Scientist: The target is a PilZ domain-containing protein from Oxalobacteraceae. The site is a stretch of beta strands with an adjoining loop, and the binder is a nanobody.

Target: MLVDQRSGARKIVRSKAVVVMDGLPPAQGRTLDISATGLSLTFDHKLGTGDIGMVSFELFVEGKAQVLTCRSRVNYCIFSGDHFKIGFQFMNPDMATMATINKFLR

Starting nanobody: QLQLVESGGGLVQAGGSLRLSCTASGSAFGMGWFRQGPGKEREFVAYIFIKGDNPYYADSVKGRFTISRDNAKNTLYLQMNSLKSEDTAVYYCAAMISLFNFEFVWGKGTRVTVSS

The predicted pose of the binder on its target:
Amino acid sequence: MLVDQRSGARKIVRSKAVVVMDGLPPAQGRTLDISATGLSLTFDHKLGTGDIGMVSFELFVEGKAQVLTCRSRVNYCIFSGDHFKIGFQFMNPDMATMATINKFLR
Amino acid sequence: QLQLVESGGGLVQAGGSLRLSCTASGSAFGMGWFRQGPGKEREFVAYIFIKGDNPYYADSVKGRFTISRDNAKNTLYLQMNSLKSEDTAVYYCAAMISLFNFEFVWGKGTRVTVSS
Repeated sequence: MLVDQRSGARKIVRSKAVVVMDGLPPAQGRTLDISATGLSLTFDHKLGTGDIGMVSFELFVEGKAQVLTCRSRVNYCIFSGDHFKIGFQFMNPDMATMATINKFLR
Repeated sequence: QLQLVESGGGLVQAGGSLRLSCTASGSAFGMGWFRQGPGKEREFVAYIFIKGDNPYYADSVKGRFTISRDNAKNTLYLQMNSLKSEDTAVYYCAAMISLFNFEFVWGKGTRVTVSS
């Protein structure tokens, strides 16, 4: 799929997320999958490729729910019926965040 | 229960400045400001995640308003500069207490009136 150019292992994750972008109030999305470099989710608002924002989401790691917040860039936004599928690339996540994501991906 | 107490509202001339404060009694995932002008629906002003340093703004206030936090005092600030009559509103502090239910706790609001 030409719009999905991510590489590496991806794991399905189904949880609620919050997206914060300039010009929009905080808005809810639902996660689809995650990799070491990014996260995809469904969302009710169109976003532009290259837009930068914050995405907060939950992973269940080592028997605990952990909420992570990552500065992210929109890689793609695809209209799919009555919502958008958004792919985000994480931007310079800190070491603790990456460690948590990598534990989830194992 | 999380409690939010706003302060700093008042009457100010156009072009002037005000600083709003909101003290929270506990933790939240993020905090922000919303406002409701006369005859209008409540609208987003600014937001900041607790674990992130990057603020987010509505287009109408970007460049004029600055949101910030003092984590030691659990206090959220909104510095409002270059105020316009269109900024007249009740300003509400909001704190996100649940990511999954998309739930906010709201303060009682503080009134800002900008005279022209």

Colleague: All structures and binding effects here are computed predictions, not measurements. Numbering runs sequentially along each chain, not by an antibody scheme. Swapped residues are the binder's, and the residues they touch are the target's.

Scientist: The first round puts lysine in place of Met96, which touches Val18, and isoleucine in place of Leu99, which touches Val18, Ser56 and Phe57. Does affinity rise or fall?

Colleague: It is predicted to fall, so the starting design stays. No reliable binding arrangement emerges. A charge beside hydrophobic Val18 may be costly, but either swap could be responsible.

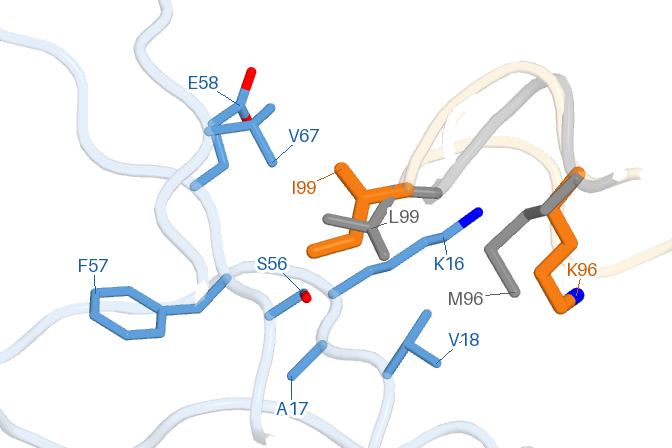
Lysine in place of Met96 and isoleucine in place of Leu99 near Val18 and Phe57, with old side chains gray, new ones orange and target residues blue. The close-ups each come from a single predicted structure, whose polar contacts are dashed; the description keeps to bonds found in a majority of the models.

Scientist: What is expected from threonine in place of Tyr56 and serine in place of Phe100? The tyrosine contacts Val20 through Asp22, Gly53 and Met54; the phenylalanine contacts Lys16 and Glu58.

Colleague: Likely improved binding, and both swaps carry forward. Thr56 keeps Val20, while Ser100 only grazes Lys16. Despite their wider contacts, one or both rings may have fitted awkwardly.

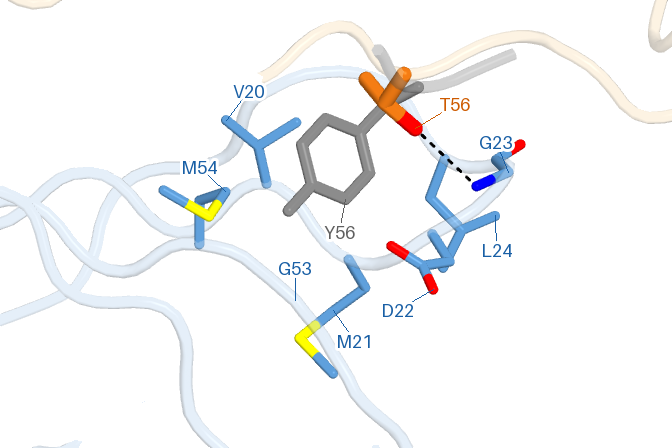
Threonine in place of Tyr56, near target Val20, Asp22 and Met54.

Scientist: Would arginine in place of Tyr47 and valine in place of Phe49 alter binding? Tyr47 lies against Val20 and Pro26, and Phe49 against Val20, Met54, Ser56 and Thr69.

Colleague: Yes, predicted binding is far weaker than for the best design so far, with no dependable placement. Together, these swaps probably dismantle a hydrophobic core around Val20.

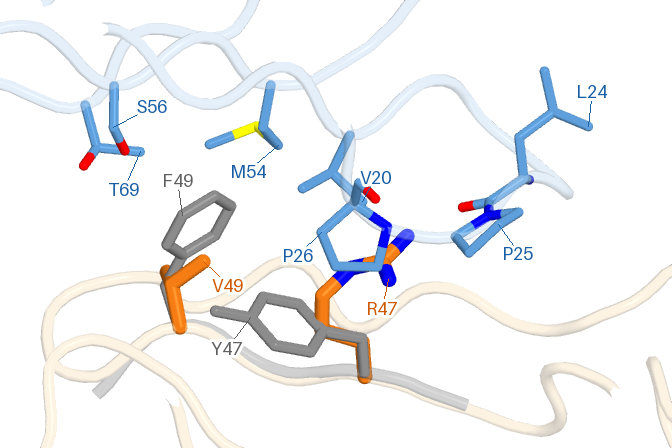
Arginine in place of Tyr47 and valine in place of Phe49, overlaid on the earlier pose near target Val20, Pro26 and Met54.

Scientist: Does phenylalanine in place of Lys51, which has no steady contact, lose or gain affinity?

Colleague: It loses predicted affinity. The ring finds no steady partner either, so contacts don't explain this.

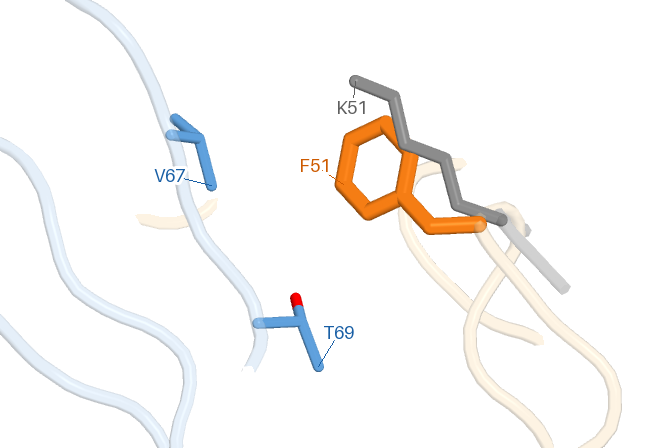
Phenylalanine in place of Lys51, with target Val67 and Thr69.

Scientist: This round pairs arginine in place of Tyr47, on Val20 and Pro26, with valine in place of Thr56, on Val20. Is affinity gained or lost?

Colleague: A large loss is predicted, and the binding geometry is uncertain. Valine is about threonine's size, so suspicion falls on the recurring arginine.

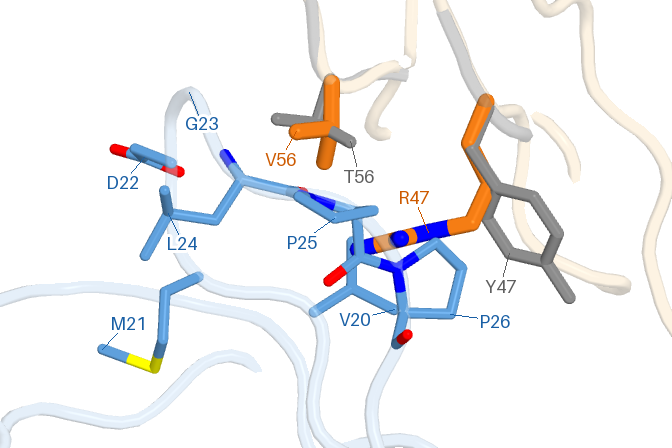
Arginine in place of Tyr47 and valine in place of Thr56, overlaid on the earlier pose near target Val20 and Pro26.

Scientist: What is the outlook for threonine in place of that same Tyr47, plus tyrosine in place of Leu99, now touching Ala17, Val18, Ser56, Phe57 and Val67?

Colleague: Binding is predicted to be greatly impaired, again without a trustworthy pose. Every variant lacking Tyr47 has fared badly, suggesting its ring matters, though none changes it alone.

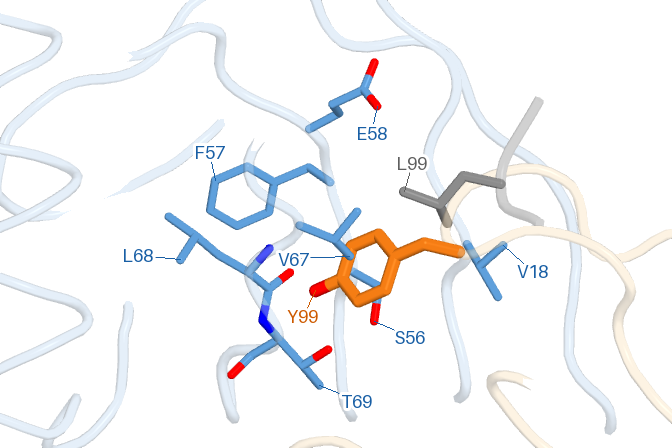
Tyrosine in place of Leu99, overlaid on the earlier pose near target Val18, Phe57 and Val67.

Scientist: Would threonine in place of Phe29 and aspartate in place of Phe49 make a difference? Phe29 covers Val18, Ser56 and Val67; Phe49 covers Val20, Met54, Ser56 and Thr69.

Colleague: Yes, modelled binding weakens. Thr29 has no steady contact and Asp49 only brushes Thr69, probably leaving hydrophobic surface uncovered.

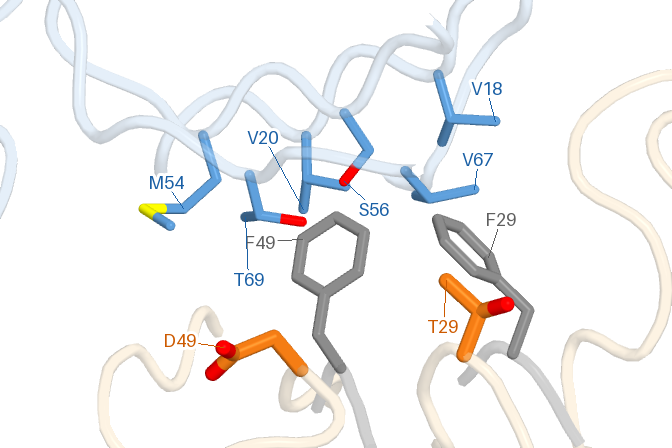
Threonine in place of Phe29 and aspartate in place of Phe49, near target Val18, Val20 and Thr69.

Scientist: Take threonine in place of that same Phe49, with aspartate in place of Ser100, which grazes Lys16. Loss or gain?

Colleague: A predicted loss. Thr49 retains only Thr69. Asp100 makes a backbone hydrogen bond to Lys16 but sits near negatively charged Glu58. Lost packing and repulsion could both contribute.

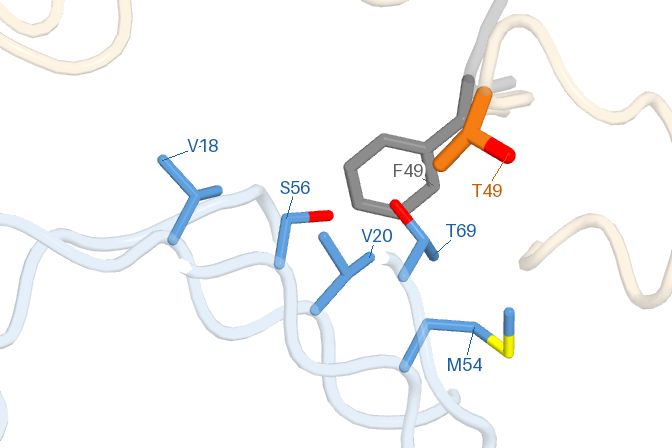
Threonine in place of Phe49, near target Val20, Met54 and Thr69.

Scientist: Next comes arginine in place of Ile97, which lacks steady contacts, and isoleucine in place of Leu99, on Ala17, Val18, Ser56, Phe57 and Val67. Does affinity rise or fall?

Colleague: It is predicted to rise, making this the best design so far. Ile99 trades Val18 for Lys16, and Arg97 has no steady partner, so the cause is unclear. Ile99's presence here suggests Lys96 was the first round's problem.

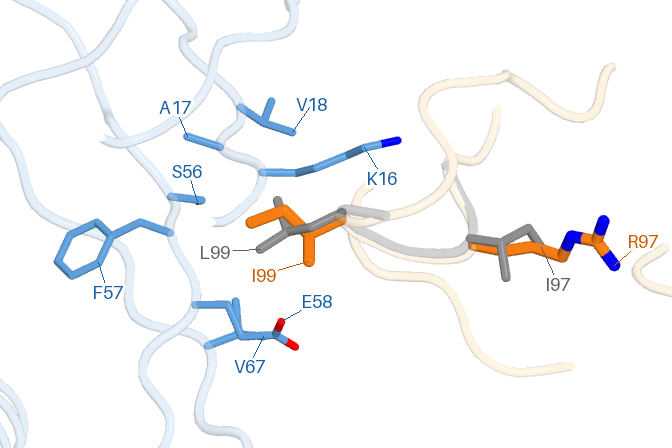
Arginine in place of Ile97 and isoleucine in place of Leu99, with target Lys16, Val18 and Phe57.

Scientist: What should we expect from serine in place of Lys51, still without a partner, and arginine in place of Met96, which skims Val18 and Pro26?

Colleague: Likely impaired binding. Ser51 makes no steady contact, and Arg96 just reaches Val18. As with lysine at 96, charge may suit that nonpolar patch poorly, though losing Lys51 could also matter.

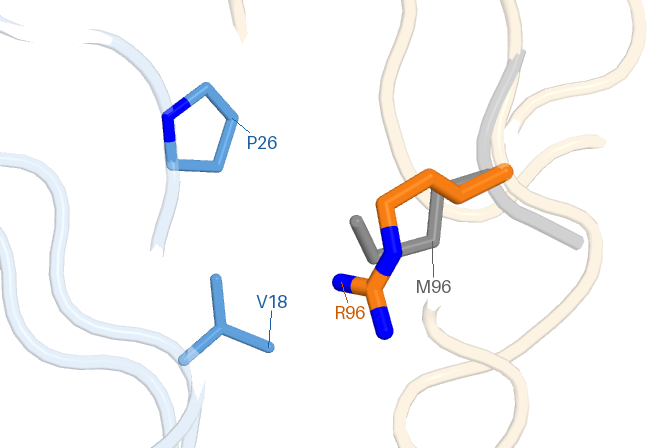
Arginine in place of Met96, near target Val18 and Pro26.

Scientist: Would binding change with methionine in place of Asn54, which touches the target's Met54, and tryptophan in place of Thr56, which touches Val20 and Asp22?

Colleague: Yes, it is predicted to weaken. The methionine keeps the same partner, while Trp56 adds Met21, Gly53 and the target's Met54. That resembles the original tyrosine's footprint, hinting that bulk is unwelcome here.

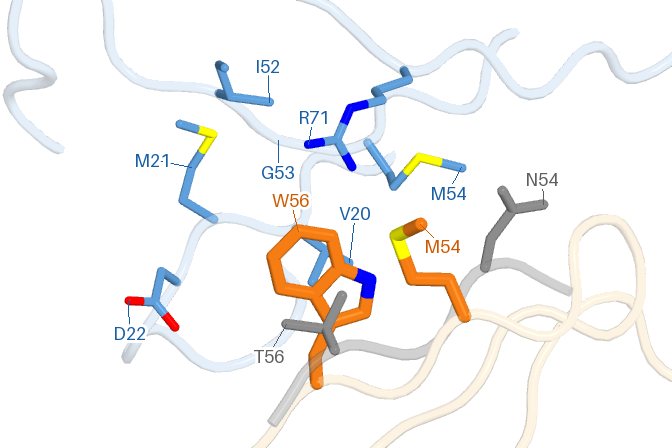
Methionine in place of Asn54 and tryptophan in place of Thr56, near target Val20, Asp22 and Met54.

Scientist: Phe102 rests on Val18, Pro26, Ala27 and Gln28. Does aspartate in its place gain or lose affinity?

Colleague: Neither; predicted affinity is about the same, and Phe102 stays. Asp102 touches only Gln28, but the binder's Met96 settles onto Val18 and Pro26, perhaps compensating.

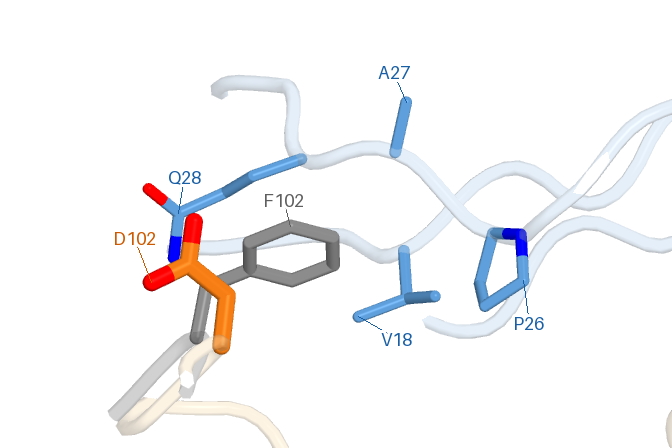
Aspartate in place of Phe102, near target Val18, Pro26 and Gln28.

Scientist: What is expected of tryptophan in place of that same Phe102, with glutamate in place of Asn54, beside the target's Met54?

Colleague: Likely impaired binding. Glu54 adds a salt bridge to Arg71, while Trp102 loses Pro26. An exposed salt bridge may earn too little to offset a poorly fitting ring, but the swaps aren't separated.

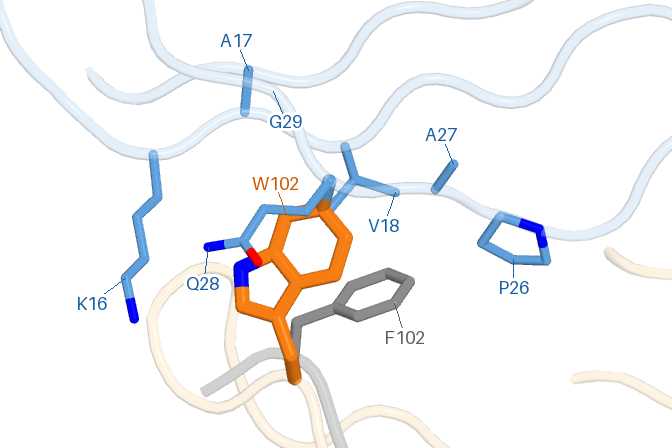
Tryptophan in place of Phe102, near target Val18, Pro26 and Gln28.

Scientist: Would glutamine in place of Phe29 and phenylalanine in place of Met96 change anything? Phe29 covers Val18, Ser56 and Val67; Met96 skims Val18 and Pro26.

Colleague: Yes, computed binding is weaker. Gln29 only brushes Val67, while Phe96 and the binder's Ile99 lean on Val18. That new packing may not replace what the old ring supplied.

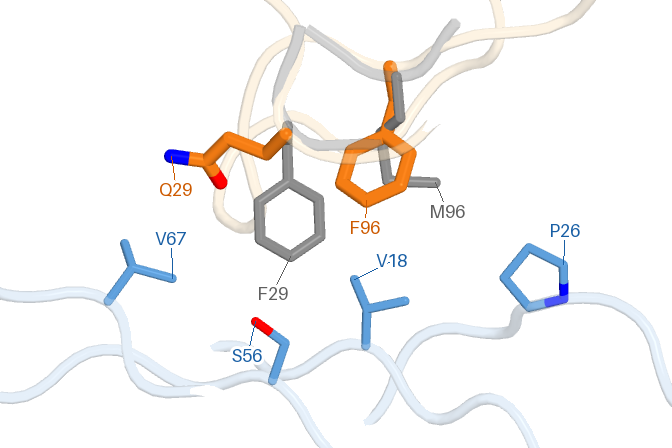
Glutamine in place of Phe29 and phenylalanine in place of Met96, near target Val18 and Val67.

Scientist: Consider tryptophan in place of Ser100, whose backbone hydrogen-bonds to Lys16, and glycine in place of Phe102, on Val18 and Pro26 through Gln28. Loss or gain?

Colleague: Neither is predicted, so the swaps aren't kept. Trp100 contacts Lys16 and hydrogen-bonds to Glu58 and, through its backbone, Gln28. Gly102 hardly reaches Gln28, but the binder's Met96 again covers Val18 and Pro26. Gains and losses may cancel.

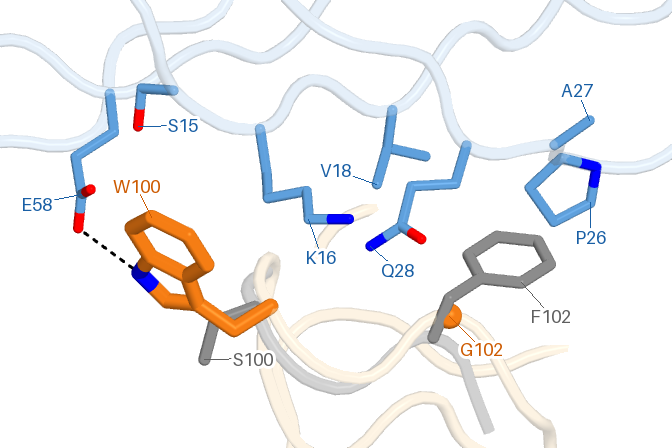
Tryptophan in place of Ser100 and glycine in place of Phe102, near target Lys16, Gln28 and Glu58.

Scientist: Does leucine in place of Phe29, on Val18, Ser56 and Val67, raise or lower affinity?

Colleague: Predicted affinity is roughly conserved, and Phe29 stays. Leucine touches the same residues lightly while the binder's Met96 closes on Val18, which may make up the difference.

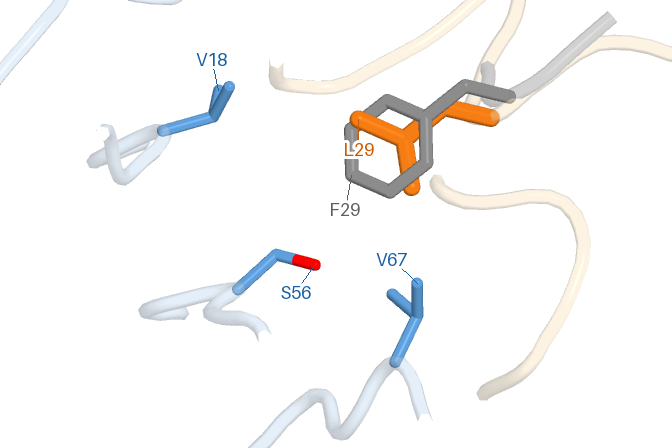
Leucine in place of Phe29, near target Val18, Ser56 and Val67.

Scientist: What is the forecast for tyrosine in place of Thr56, which touches Val20 and Asp22?

Colleague: Binding is expected to be greatly impaired. Tyr56 adds Met21 and Met54, while the binder's Phe44 loses target Gly23. This lone reversal shows that the predictions favor threonine over the original residue, perhaps because a large ring hinders seating against the loop.

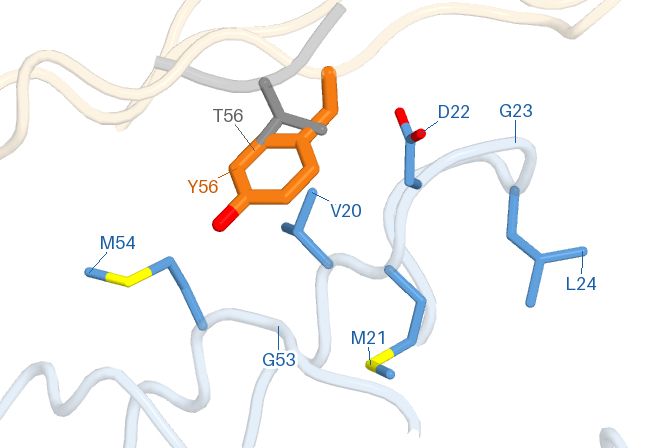
Tyrosine in place of Thr56, near target Val20, Asp22, Gly23 and Met54.

Scientist: Would histidine in place of both Phe29 and Phe102 bind differently? Both touch Val18; the first also meets Ser56 and Val67, the second Pro26 through Gln28.

Colleague: Essentially no differently in the predictions, so both phenylalanines stay. His29 hydrogen-bonds to Ser56 and His102 to Gln28, possibly offsetting lost hydrophobic contact.

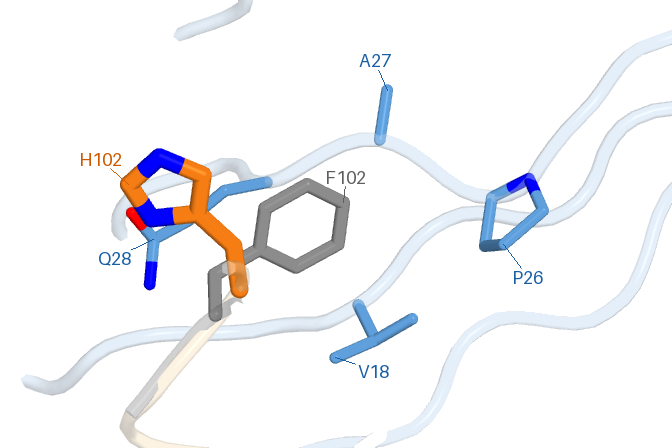
Histidine in place of Phe102, near target Val18, Pro26 and Gln28.

Scientist: Does valine in place of Gly52, which has no steady contact, lose or gain affinity against the best design so far?

Colleague: It gains predicted affinity and is kept. Val52 nestles against Met54 and Thr69, probably extending the hydrophobic patch made by the binder's Phe49.

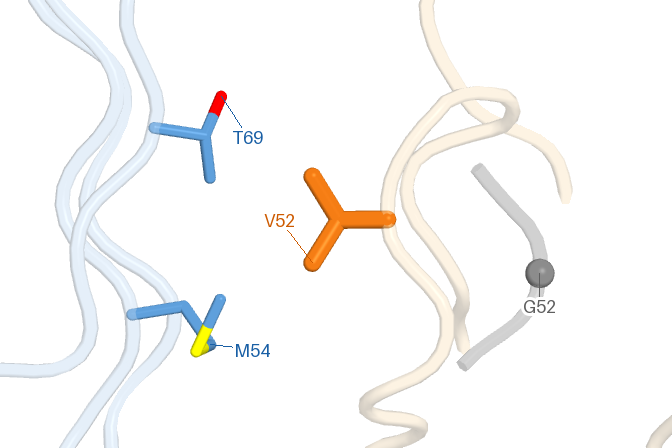
Valine in place of Gly52 near target Met54 and Thr69, with the old binder overlaid on the new pose.

Scientist: Which design is best overall?

Colleague: That one, carrying Val52, Thr56, Arg97, Ile99 and Ser100. Its predicted binding is far better than the start's, with a confidently modelled interface.

Final nanobody: QLQLVESGGGLVQAGGSLRLSCTASGSAFGMGWFRQGPGKEREFVAYIFIKVDNPTYADSVKGRFTISRDNAKNTLYLQMNSLKSEDTAVYYCAAMRSISNFEFVWGKGTRVTVSS

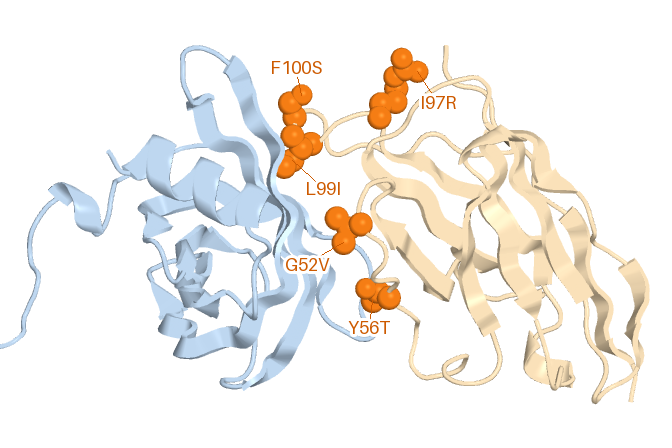
The final complex, with the target pale blue, the binder pale orange and side chains that differ from the start as orange spheres.

Scientist: So what does this target want from a binder?

Colleague: The predictions favor hydrophobic cover for its strands: aromatic Tyr47 and Phe49 around target Val20, compact Val52 on target Met54 and Thr69, and aliphatic Ile99 by target Phe57 and Val67. The binder's Phe44, Tyr57 and Phe104 hold the loop, though none was varied. Binder position 56 does best with small threonine, while 29, 100 and 102 tolerate several alternatives.

The predictions argue against stripping the rings from binder positions 47 and 49, putting large rings at 56, replacing Lys51 and, less certainly, adding positive charge at 96. Extra contacts, even a salt bridge, do not by themselves mean better predicted binding.